# A helical minibinder on the surface of ribonuclease VapC

The target is the bacterial ribonuclease VapC: MFTIDASVWVNSFDQREPGHQQSRQLLERLAQGSFPVCLPYLVCVEVAGAVSRTRQNPAQAQAFIAAMRQLPNITFIPLDSALSEQASNLASQYGLRGADAVYAAVALEYGTTLISLDHEHLTRLVGIVPVQSPLTALQNLPAV

The starting design is an 83-residue minibinder: QLKLENYSAIQRLYITAKIAGFRSLAKKLLANSDDDDDDDEDFDKVLEELFGDDFEDFFEEDQEEEKEEFIEELREIFREVRQ

Here is the predicted structure of the unmutated complex.
Amino acid sequence: MFTIDASVWVNSFDQREPGHQQSRQLLERLAQGSFPVCLPYLVCVEVAGAVSRTRQNPAQAQAFIAAMRQLPNITFIPLDSALSEQASNLASQYGLRGADAVYAAVALEYGTTLISLDHEHLTRLVGIVPVQSPLTALQNLPAV
Amino acid sequence: QLKLENYSAIQRLYITAKIAGFRSLAKKLLANSDDDDDDDEDFDKVLEELFGDDFEDFFEEDQEEEKEEFIEELREIFREVRQ
């Protein structure tokens, strides 16, 4: 079971970015194999902002996140009072930024591995939740 | 119309985003055009803006028919926006 942050989604969409093929291949494998993915709704906000900033195209950004919500293997997690409390406890305990704490809370609550290309996520969260790059996650997926 | 069954779920996600992006860019380009009726040149400008140099890499090597269908869908959208 996986949680995939905005860095991977944005990287998979931009063919000019380093690692694009691994990010796209991972997302394809997870969808094809119906591997469960749990995402906080926050990911949509982050993806929309990142796509809009790099593409200067709000319509493209909105269509991208709308299409993400249609993927059958994804469960979106609302930031309700229970998740907010868990995230705030993690943020205070480990000095996490708000987004980092929300991803960590989802990963702990649902028992997921966080997939990220974000250096801050990879360094700040490694001792708190399982964190992998897309390449490492591909290597650990069942071959058959 | 695109035959969606020929695309993976992730390809459909990218195609949906690119179609919306194309329509938006076409509207901007045609709104700024000073009575230029060269549709092929305007279409190529929007396509380049949306994909840059990466259009050939968007499709797999065995997806030539899918590539042609997608281009035709974008041309139809472009004609709709011009009207």

The site is mostly helical. Target Phe13, Leu27, Ala31, Phe64, Ala67, Met68 and Leu71 form a nonpolar surface, bordered by polar residues such as Gln15, Arg24, Glu28, Arg55, Asn57 and Gln60. The binder lays its first helix across this surface and brings its third up to target Gln15. All structures and binding outcomes here come from computation, and none is measured.

Each variant is made from the best design so far and compared with it. Substitutions always refer to the binder.

## The flanks of the site

The first variant combines Ser8Asp, Ala20Pro and Asp57Glu. Ser8 hydrogen-bonds to target Glu28, Ala20 grazes target Ala59 and Ala63, and Asp57 lies lightly against target Gln15. Predicted affinity is much lower, and no reliable binding mode emerges. An aspartate could repel Glu28 and a proline could distort helix 1, but these effects cannot be separated.

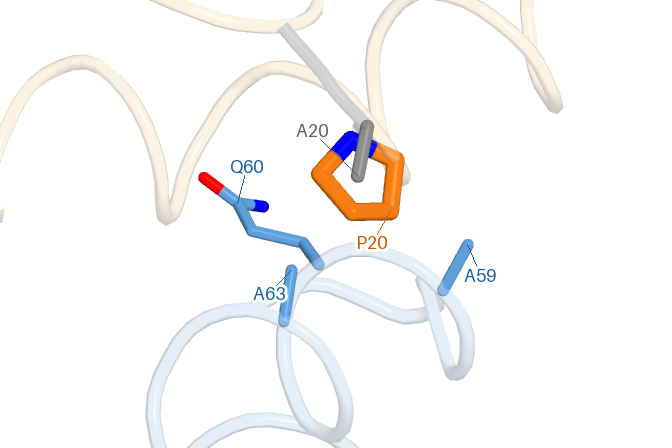
Ala20Pro, overlaid on the earlier design's pose near target Ala59, Gln60 and Ala63, with the old side chain gray, the new one orange and target residues blue. In every panel, a dashed line is a polar contact in that particular model; the discussion ignores those that don't recur across predictions.

Gly21Asn adds a side chain in helix 1 where the backbone hydrogen-bonds to target Asn57. The result is a far lower predicted affinity, with the binder's placement uncertain. Glycine may be what lets the backbone come so close.

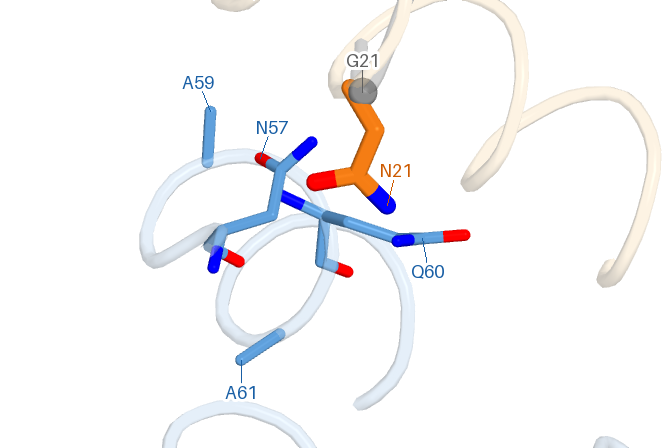
Gly21Asn, overlaid on the earlier design's pose near target Asn57, Ala59 and Gln60.

Phe55Leu changes a helix 3 residue that has no lasting contact with the target. Predicted affinity is about the same, and the starting design is retained. Leucine also stays clear of the target, so this nonpolar exchange probably has little bearing on the interface.

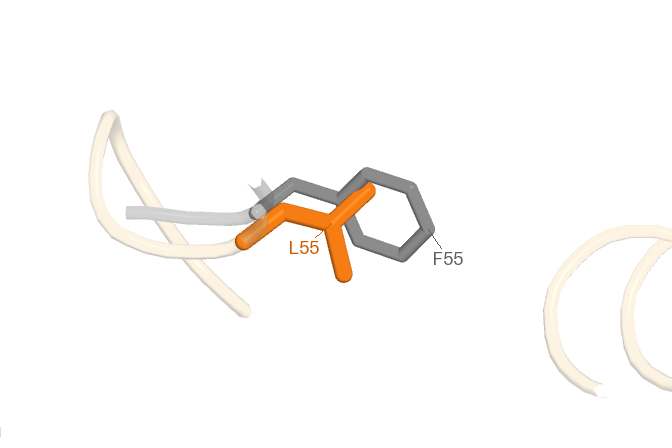
Phe55Leu, with no target residue near enough to be drawn.

## Along helix 1

Ser8Lys, Gln11Arg and Lys18Asn come together. Ser8 bonds to target Glu28, and Gln11 brushes target Arg24 and Glu28. Lys18 rests on target Phe13 and hydrogen-bonds to Gln60, close to the like charge of Arg55. This variant has lower predicted affinity. Lys8 makes no stable contact, Arg11 brings positive charge near target Arg24, and Asn18 keeps the Gln60 bond but leaves Phe13. These changes, with lost contacts at target Ser12 and Ala67, seem to outweigh new ones between the binder's N-terminus and target Ala31 and Gln32.

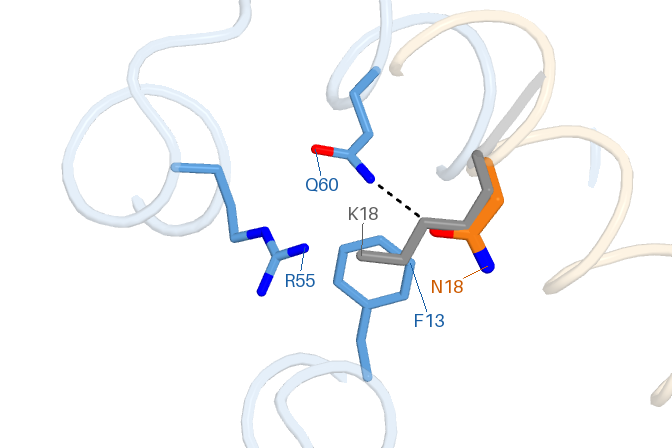
Lys18Asn beside target Phe13, Arg55 and Gln60.

The next variant joins Ala20Pro with Lys27Glu and Lys28Glu. Ala20 skims target Ala59 and Ala63, Lys27 has no regular partner, and Lys28 just reaches target Gln56. Predicted affinity is far lower. Pro20 sits against target Ala59, and neither glutamate engages. Elsewhere helix 1 gains contacts, including one to target Trp9, but loses that with Leu71 and its bonds from Tyr14 to the Ser12 backbone and from Lys18 to Gln60. Proline lacks the amide hydrogen a helix uses, making it a plausible cause, though it is never tested alone.

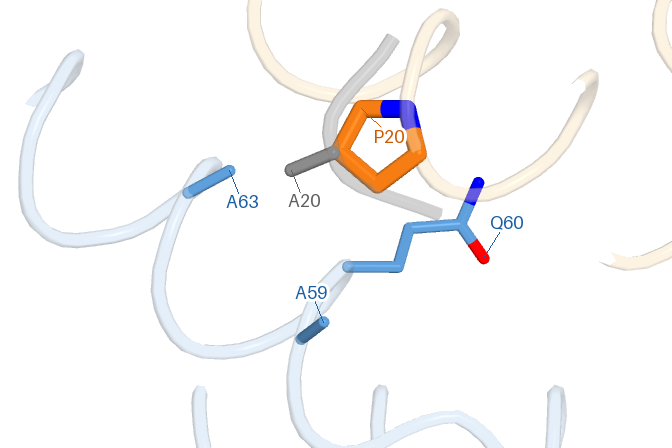
Ala20Pro beside target Ala59, Gln60 and Ala63.

Gly21Val places a branched, nonpolar group at the backbone contact with target Asn57. Here predicted affinity is much lower, and the complex cannot be modelled reliably. Since polar asparagine fares similarly, bulk is a likelier cause than polarity.

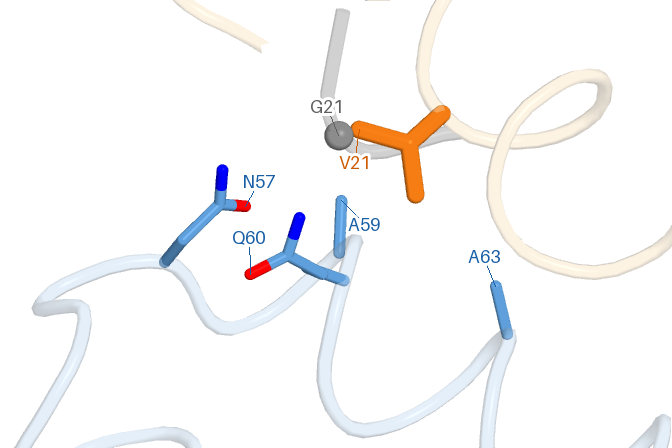
Gly21Val beside target Asn57, Ala59, Gln60 and Ala63.

Ile10Asn alters a residue nestled among target Leu27, Glu28, Ala31 and Leu71. Predicted affinity comes out far lower, without a dependable pose. Burying an amide in this largely nonpolar hollow would probably cost it its bonds to water with little in return.

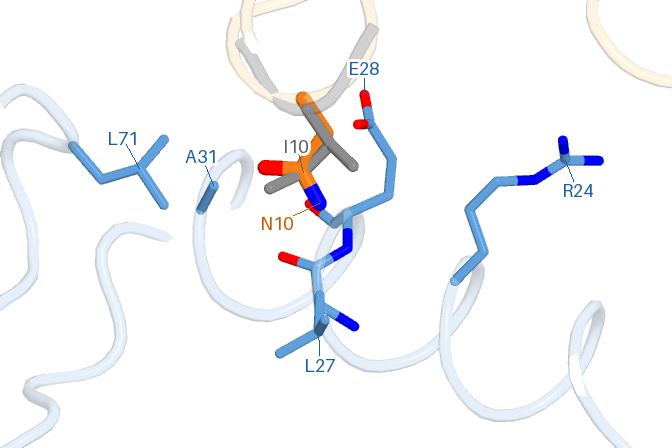
Ile10Asn among target Arg24, Leu27, Glu28, Ala31 and Leu71.

Gly21Thr offers a hydroxyl group where glycine's backbone meets target Asn57. Much lower predicted affinity follows, and the binder's position is unresolved. Threonine branches as valine does, and the result again suggests there is too little room for a side chain.

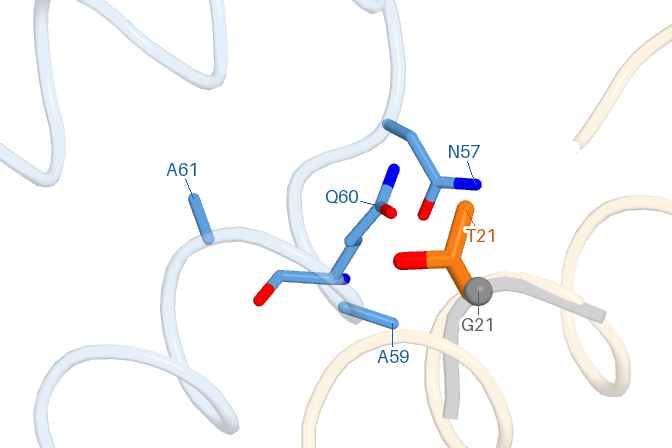
Gly21Thr, overlaid on the earlier design's pose near target Asn57, Ala59 and Gln60.

## The rim at target Gln15 and Arg55

Leu50Ile reshapes a helix 2 residue in slight contact with target Arg55, Asn57 and Gln60. Predicted affinity is essentially unchanged, and the substitution is not kept. Ile50 forms a backbone hydrogen bond to target Arg55 while Lys18 loses its bond to target Gln60, perhaps an even trade.

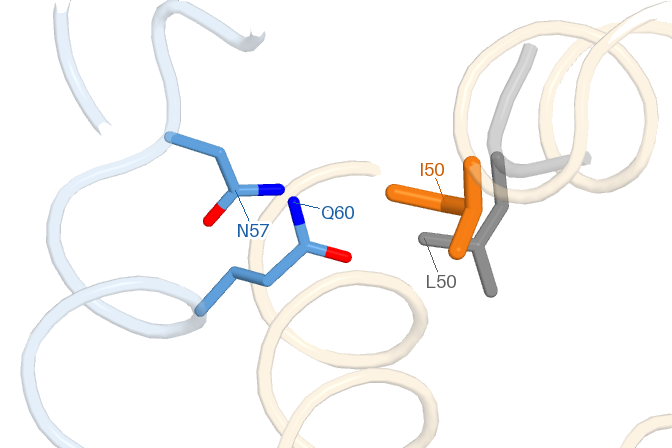
Leu50Ile beside target Asn57 and Gln60.

Asp54Ala removes a carboxylate from a helix 3 residue that leans on target Gln15. Predicted affinity holds about level, so the starting design remains the best so far. Alanine still touches Gln15, which suggests this contact needs no charge. The backbone of Asp57 gains a bond to target Arg24, and the bond from Lys18 to target Gln60 is lost.

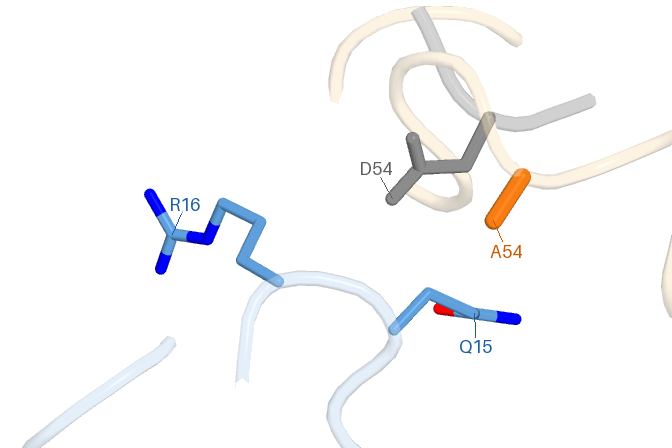
Asp54Ala beside target Gln15 and Arg16.

## Around target Phe13 and Arg24

Ile10Lys introduces a positive charge among target Leu27, Glu28, Ala31 and Leu71. Predicted affinity is far lower, and no trustworthy complex results. Although lysine could in principle pair with Glu28, this outcome and that of asparagine both imply a need for nonpolar bulk.

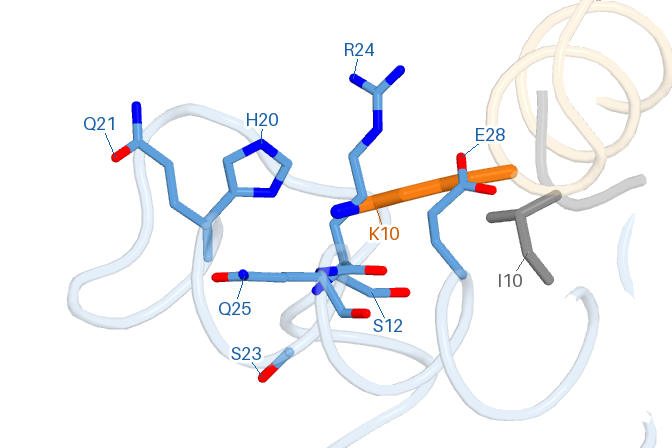
Ile10Lys, overlaid on the earlier design's pose, with target residues including Ser12, His20, Arg24 and Glu28.

Lys18Tyr replaces the lysine that touches target Phe13, bonds to Gln60 and lies near Arg55. Predicted affinity is higher, and this becomes the best design so far. Tyr18 lies against Phe13 and gives up the Gln60 bond. A neutral aromatic ring probably suits the spot because it covers the phenylalanine without repelling the arginine. Asn18 also removed the charge, but it lost Phe13 and came with other substitutions.

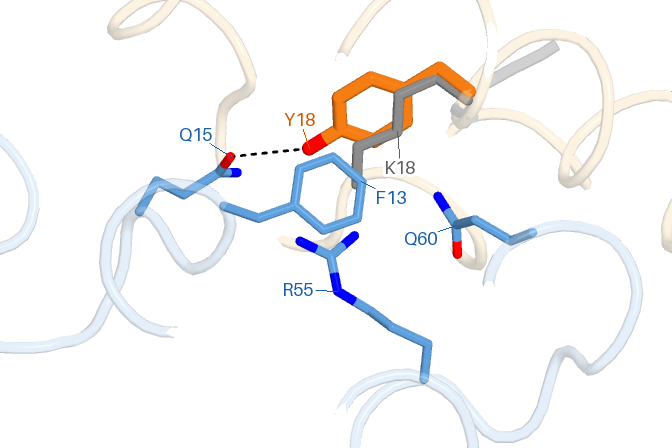
Lys18Tyr beside target Phe13, Gln15, Arg55 and Gln60.

Tyr14Glu, Gly52Trp and Phe58Asp are made together. Tyr14 hydrogen-bonds to target Ser12 and fits against Ser12, Phe13, Arg24 and Phe64. Gly52 grazes target Arg16, and the Phe58 backbone now bonds to target Arg24. The combination gives lower predicted affinity. Glu14 and Asp58 both form salt bridges with Arg24, Asp58 also bonds to target Gln15 and His20, and Trp52 finds no lasting partner. Binder Phe51 reaches target Arg16 and Arg55, but positions 14 and 18 both lose target Phe13, and Ile10 leaves target Ala31. The added polar contacts apparently cannot replace the aromatic packing.

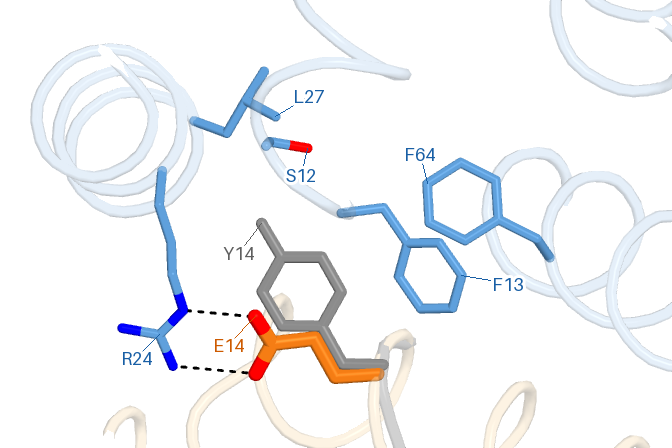
Tyr14Glu among target Ser12, Phe13, Arg24, Leu27 and Phe64.

Another variant carries Lys27Glu, Phe58Leu and Glu60Asp. Of the old residues, only Phe58 consistently engages the target, through its backbone bond to Arg24. With these substitutions predicted affinity is higher, and all three are carried forward alongside Tyr18. Leu58 keeps the backbone bond, Asp60 comes just within reach of target Arg24, and Glu27 stays out of contact. Such small contact changes do not explain the gain, and no single substitution can be credited.

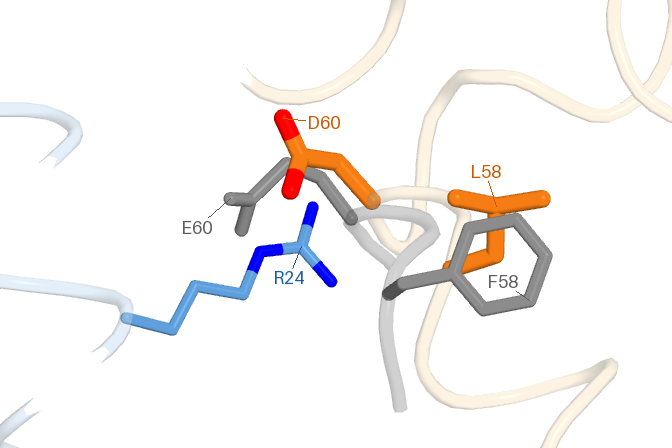
Phe58Leu and Glu60Asp beside target Arg24.

## The surface around target Phe64

Leu13Pro changes a helix 1 residue seated on target Phe64, Ala67, Met68 and Leu71. Predicted affinity is much lower. Proline no longer reaches Met68, and the binder also loses the bond from Tyr14 to the target Ser12 backbone and the contacts of Thr16 with target Ala67 and Asp57 with target Gln15. A shorter side chain and a disturbed helix probably both contribute.

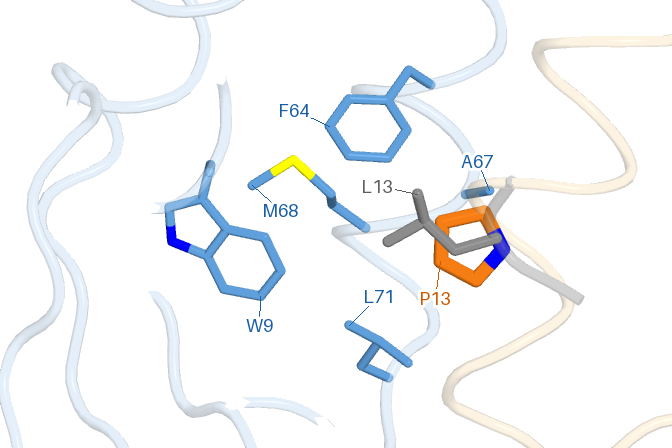
Leu13Pro among target Trp9, Phe64, Ala67, Met68 and Leu71.

Tyr14Phe removes the hydroxyl from the ring that bonds to target Ser12 and contacts Phe13, Arg24 and Phe64. Predicted affinity scarcely moves, and tyrosine is retained. Phe14 keeps the same packing without the hydrogen bonds, while Leu13 trades target Leu71 for Trp9 and Ile10 loses target Ala31. The ring therefore seems to matter more than its hydroxyl.

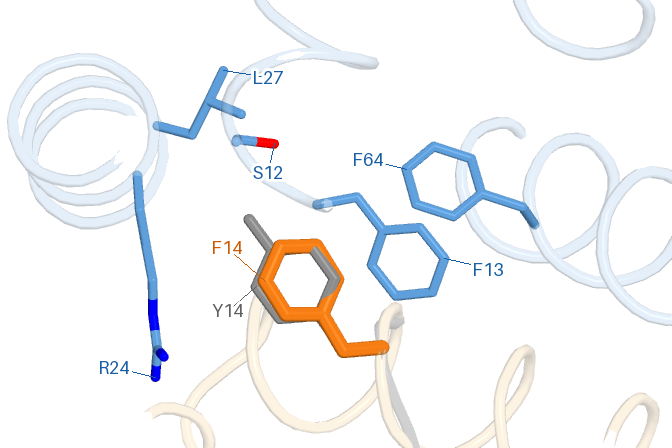
Tyr14Phe among target Ser12, Phe13, Arg24, Leu27 and Phe64.

Ala9Pro and Glu49Lys are next combined with Tyr14Phe. Ala9 brushes target Ala31 and Leu71, Glu49 has no stable partner, and Tyr14 occupies its site beside target Ser12 and Phe13. Predicted affinity is comparable, and the best design so far stands. Pro9 settles against target Ala31 and Gln32 as Ile10 loses Ala31, Phe14 preserves the ring's packing, and Lys49 remains unengaged. Proline is probably tolerated because position 9 begins the helix, where no amide hydrogen is needed.

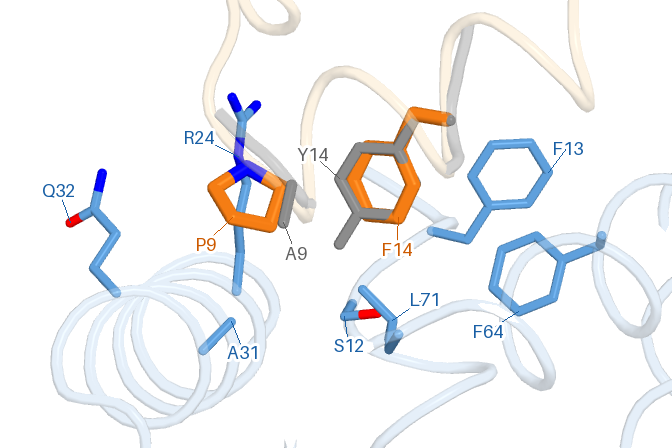
Tyr14Phe and Ala9Pro, with target residues including Ser12, Phe13, Ala31, Gln32 and Phe64.

Leu13Asp, Tyr18Leu and Leu50Thr form the next variant. Leu13 covers target Phe64, Ala67, Met68 and Leu71. Tyr18 rests on target Phe13 and by now also hydrogen-bonds to Arg55, while Leu50 skims target Arg55, Asn57 and Gln60. Predicted affinity is far lower, with no well-defined pose. A carboxylate on the nonpolar patch is a likely cause, although losing the ring at position 18 may add to it.

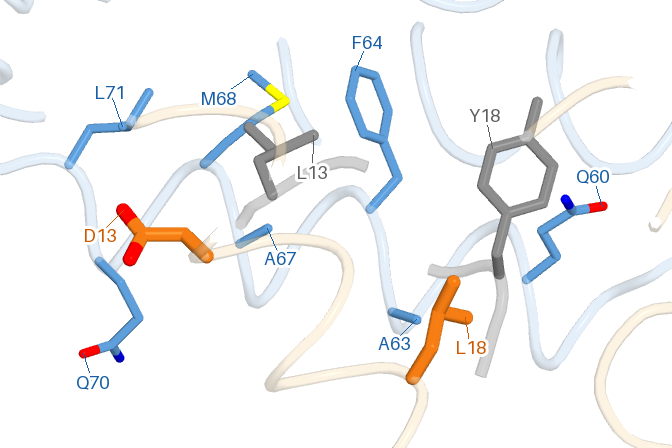
Leu13Asp and Tyr18Leu, with target residues including Gln60, Phe64, Ala67, Met68 and Leu71.

Ala9Trp, Tyr14Met and Gly21Ser span helix 1. They replace a light contact with target Ala31 and Leu71, the ring beside target Ser12 and Phe13, and the glycine at target Asn57. The variant shows much lower predicted affinity and cannot be placed with confidence. Serine's role would fit the other results at position 21, but tryptophan's bulk or the missing ring could also be responsible.

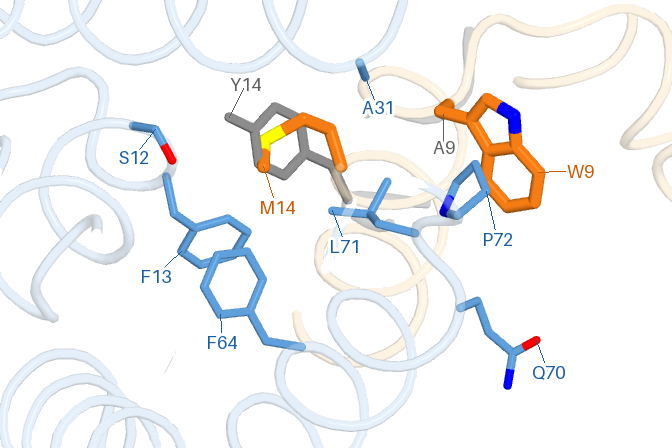
Tyr14Met and Ala9Trp, with target residues including Ser12, Phe13, Ala31, Phe64 and Leu71.

## The assembled interface

The best design overall carries Lys18Tyr, Lys27Glu, Phe58Leu and Glu60Asp: QLKLENYSAIQRLYITAYIAGFRSLAEKLLANSDDDDDDDEDFDKVLEELFGDDFEDLFDEDQEEEKEEFIEELREIFREVRQ

Its predicted affinity is much higher than that of the starting design, and its interface is modelled with confidence. Helix 1 keeps its main contacts. On the rim, binder Asp53 makes a backbone bond to target Gln15, Asp54 forms a salt bridge with target Arg55, and Asp57 bonds to target His20 and pairs with Arg24.

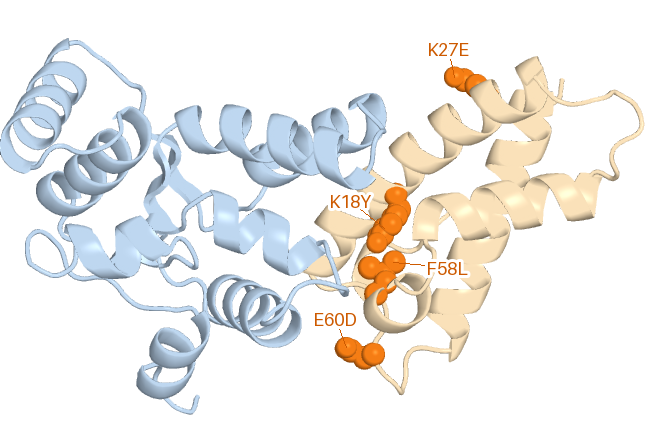
The final complex, with the target pale blue, the binder pale orange and side chains that differ from the start as orange spheres.

## What VapC asks of a binder

The predictions favor an unbroken first helix with aliphatic side chains at positions 10 and 13: isoleucine against target Leu27, Ala31 and Leu71, and leucine over target Phe64, Ala67 and Met68. They favor an aromatic ring at position 14, either tyrosine or phenylalanine, and tyrosine over lysine at position 18, between target Phe13 and Arg55. Position 21 is best left as glycine, with its backbone next to target Asn57.

The rim appears more forgiving. Acidic residues face target Arg24 and Arg55 in the final model, yet positions 50, 54 and 55 each accept a substitution with little predicted effect.

The predictions argue against polar or charged residues at position 10, added side chains at position 21 and proline at position 13. Less directly, since the evidence comes from combined substitutions, they discourage proline at position 20, charge at position 13, positive charge near target Arg24, and giving up the ring at position 14 for a salt bridge.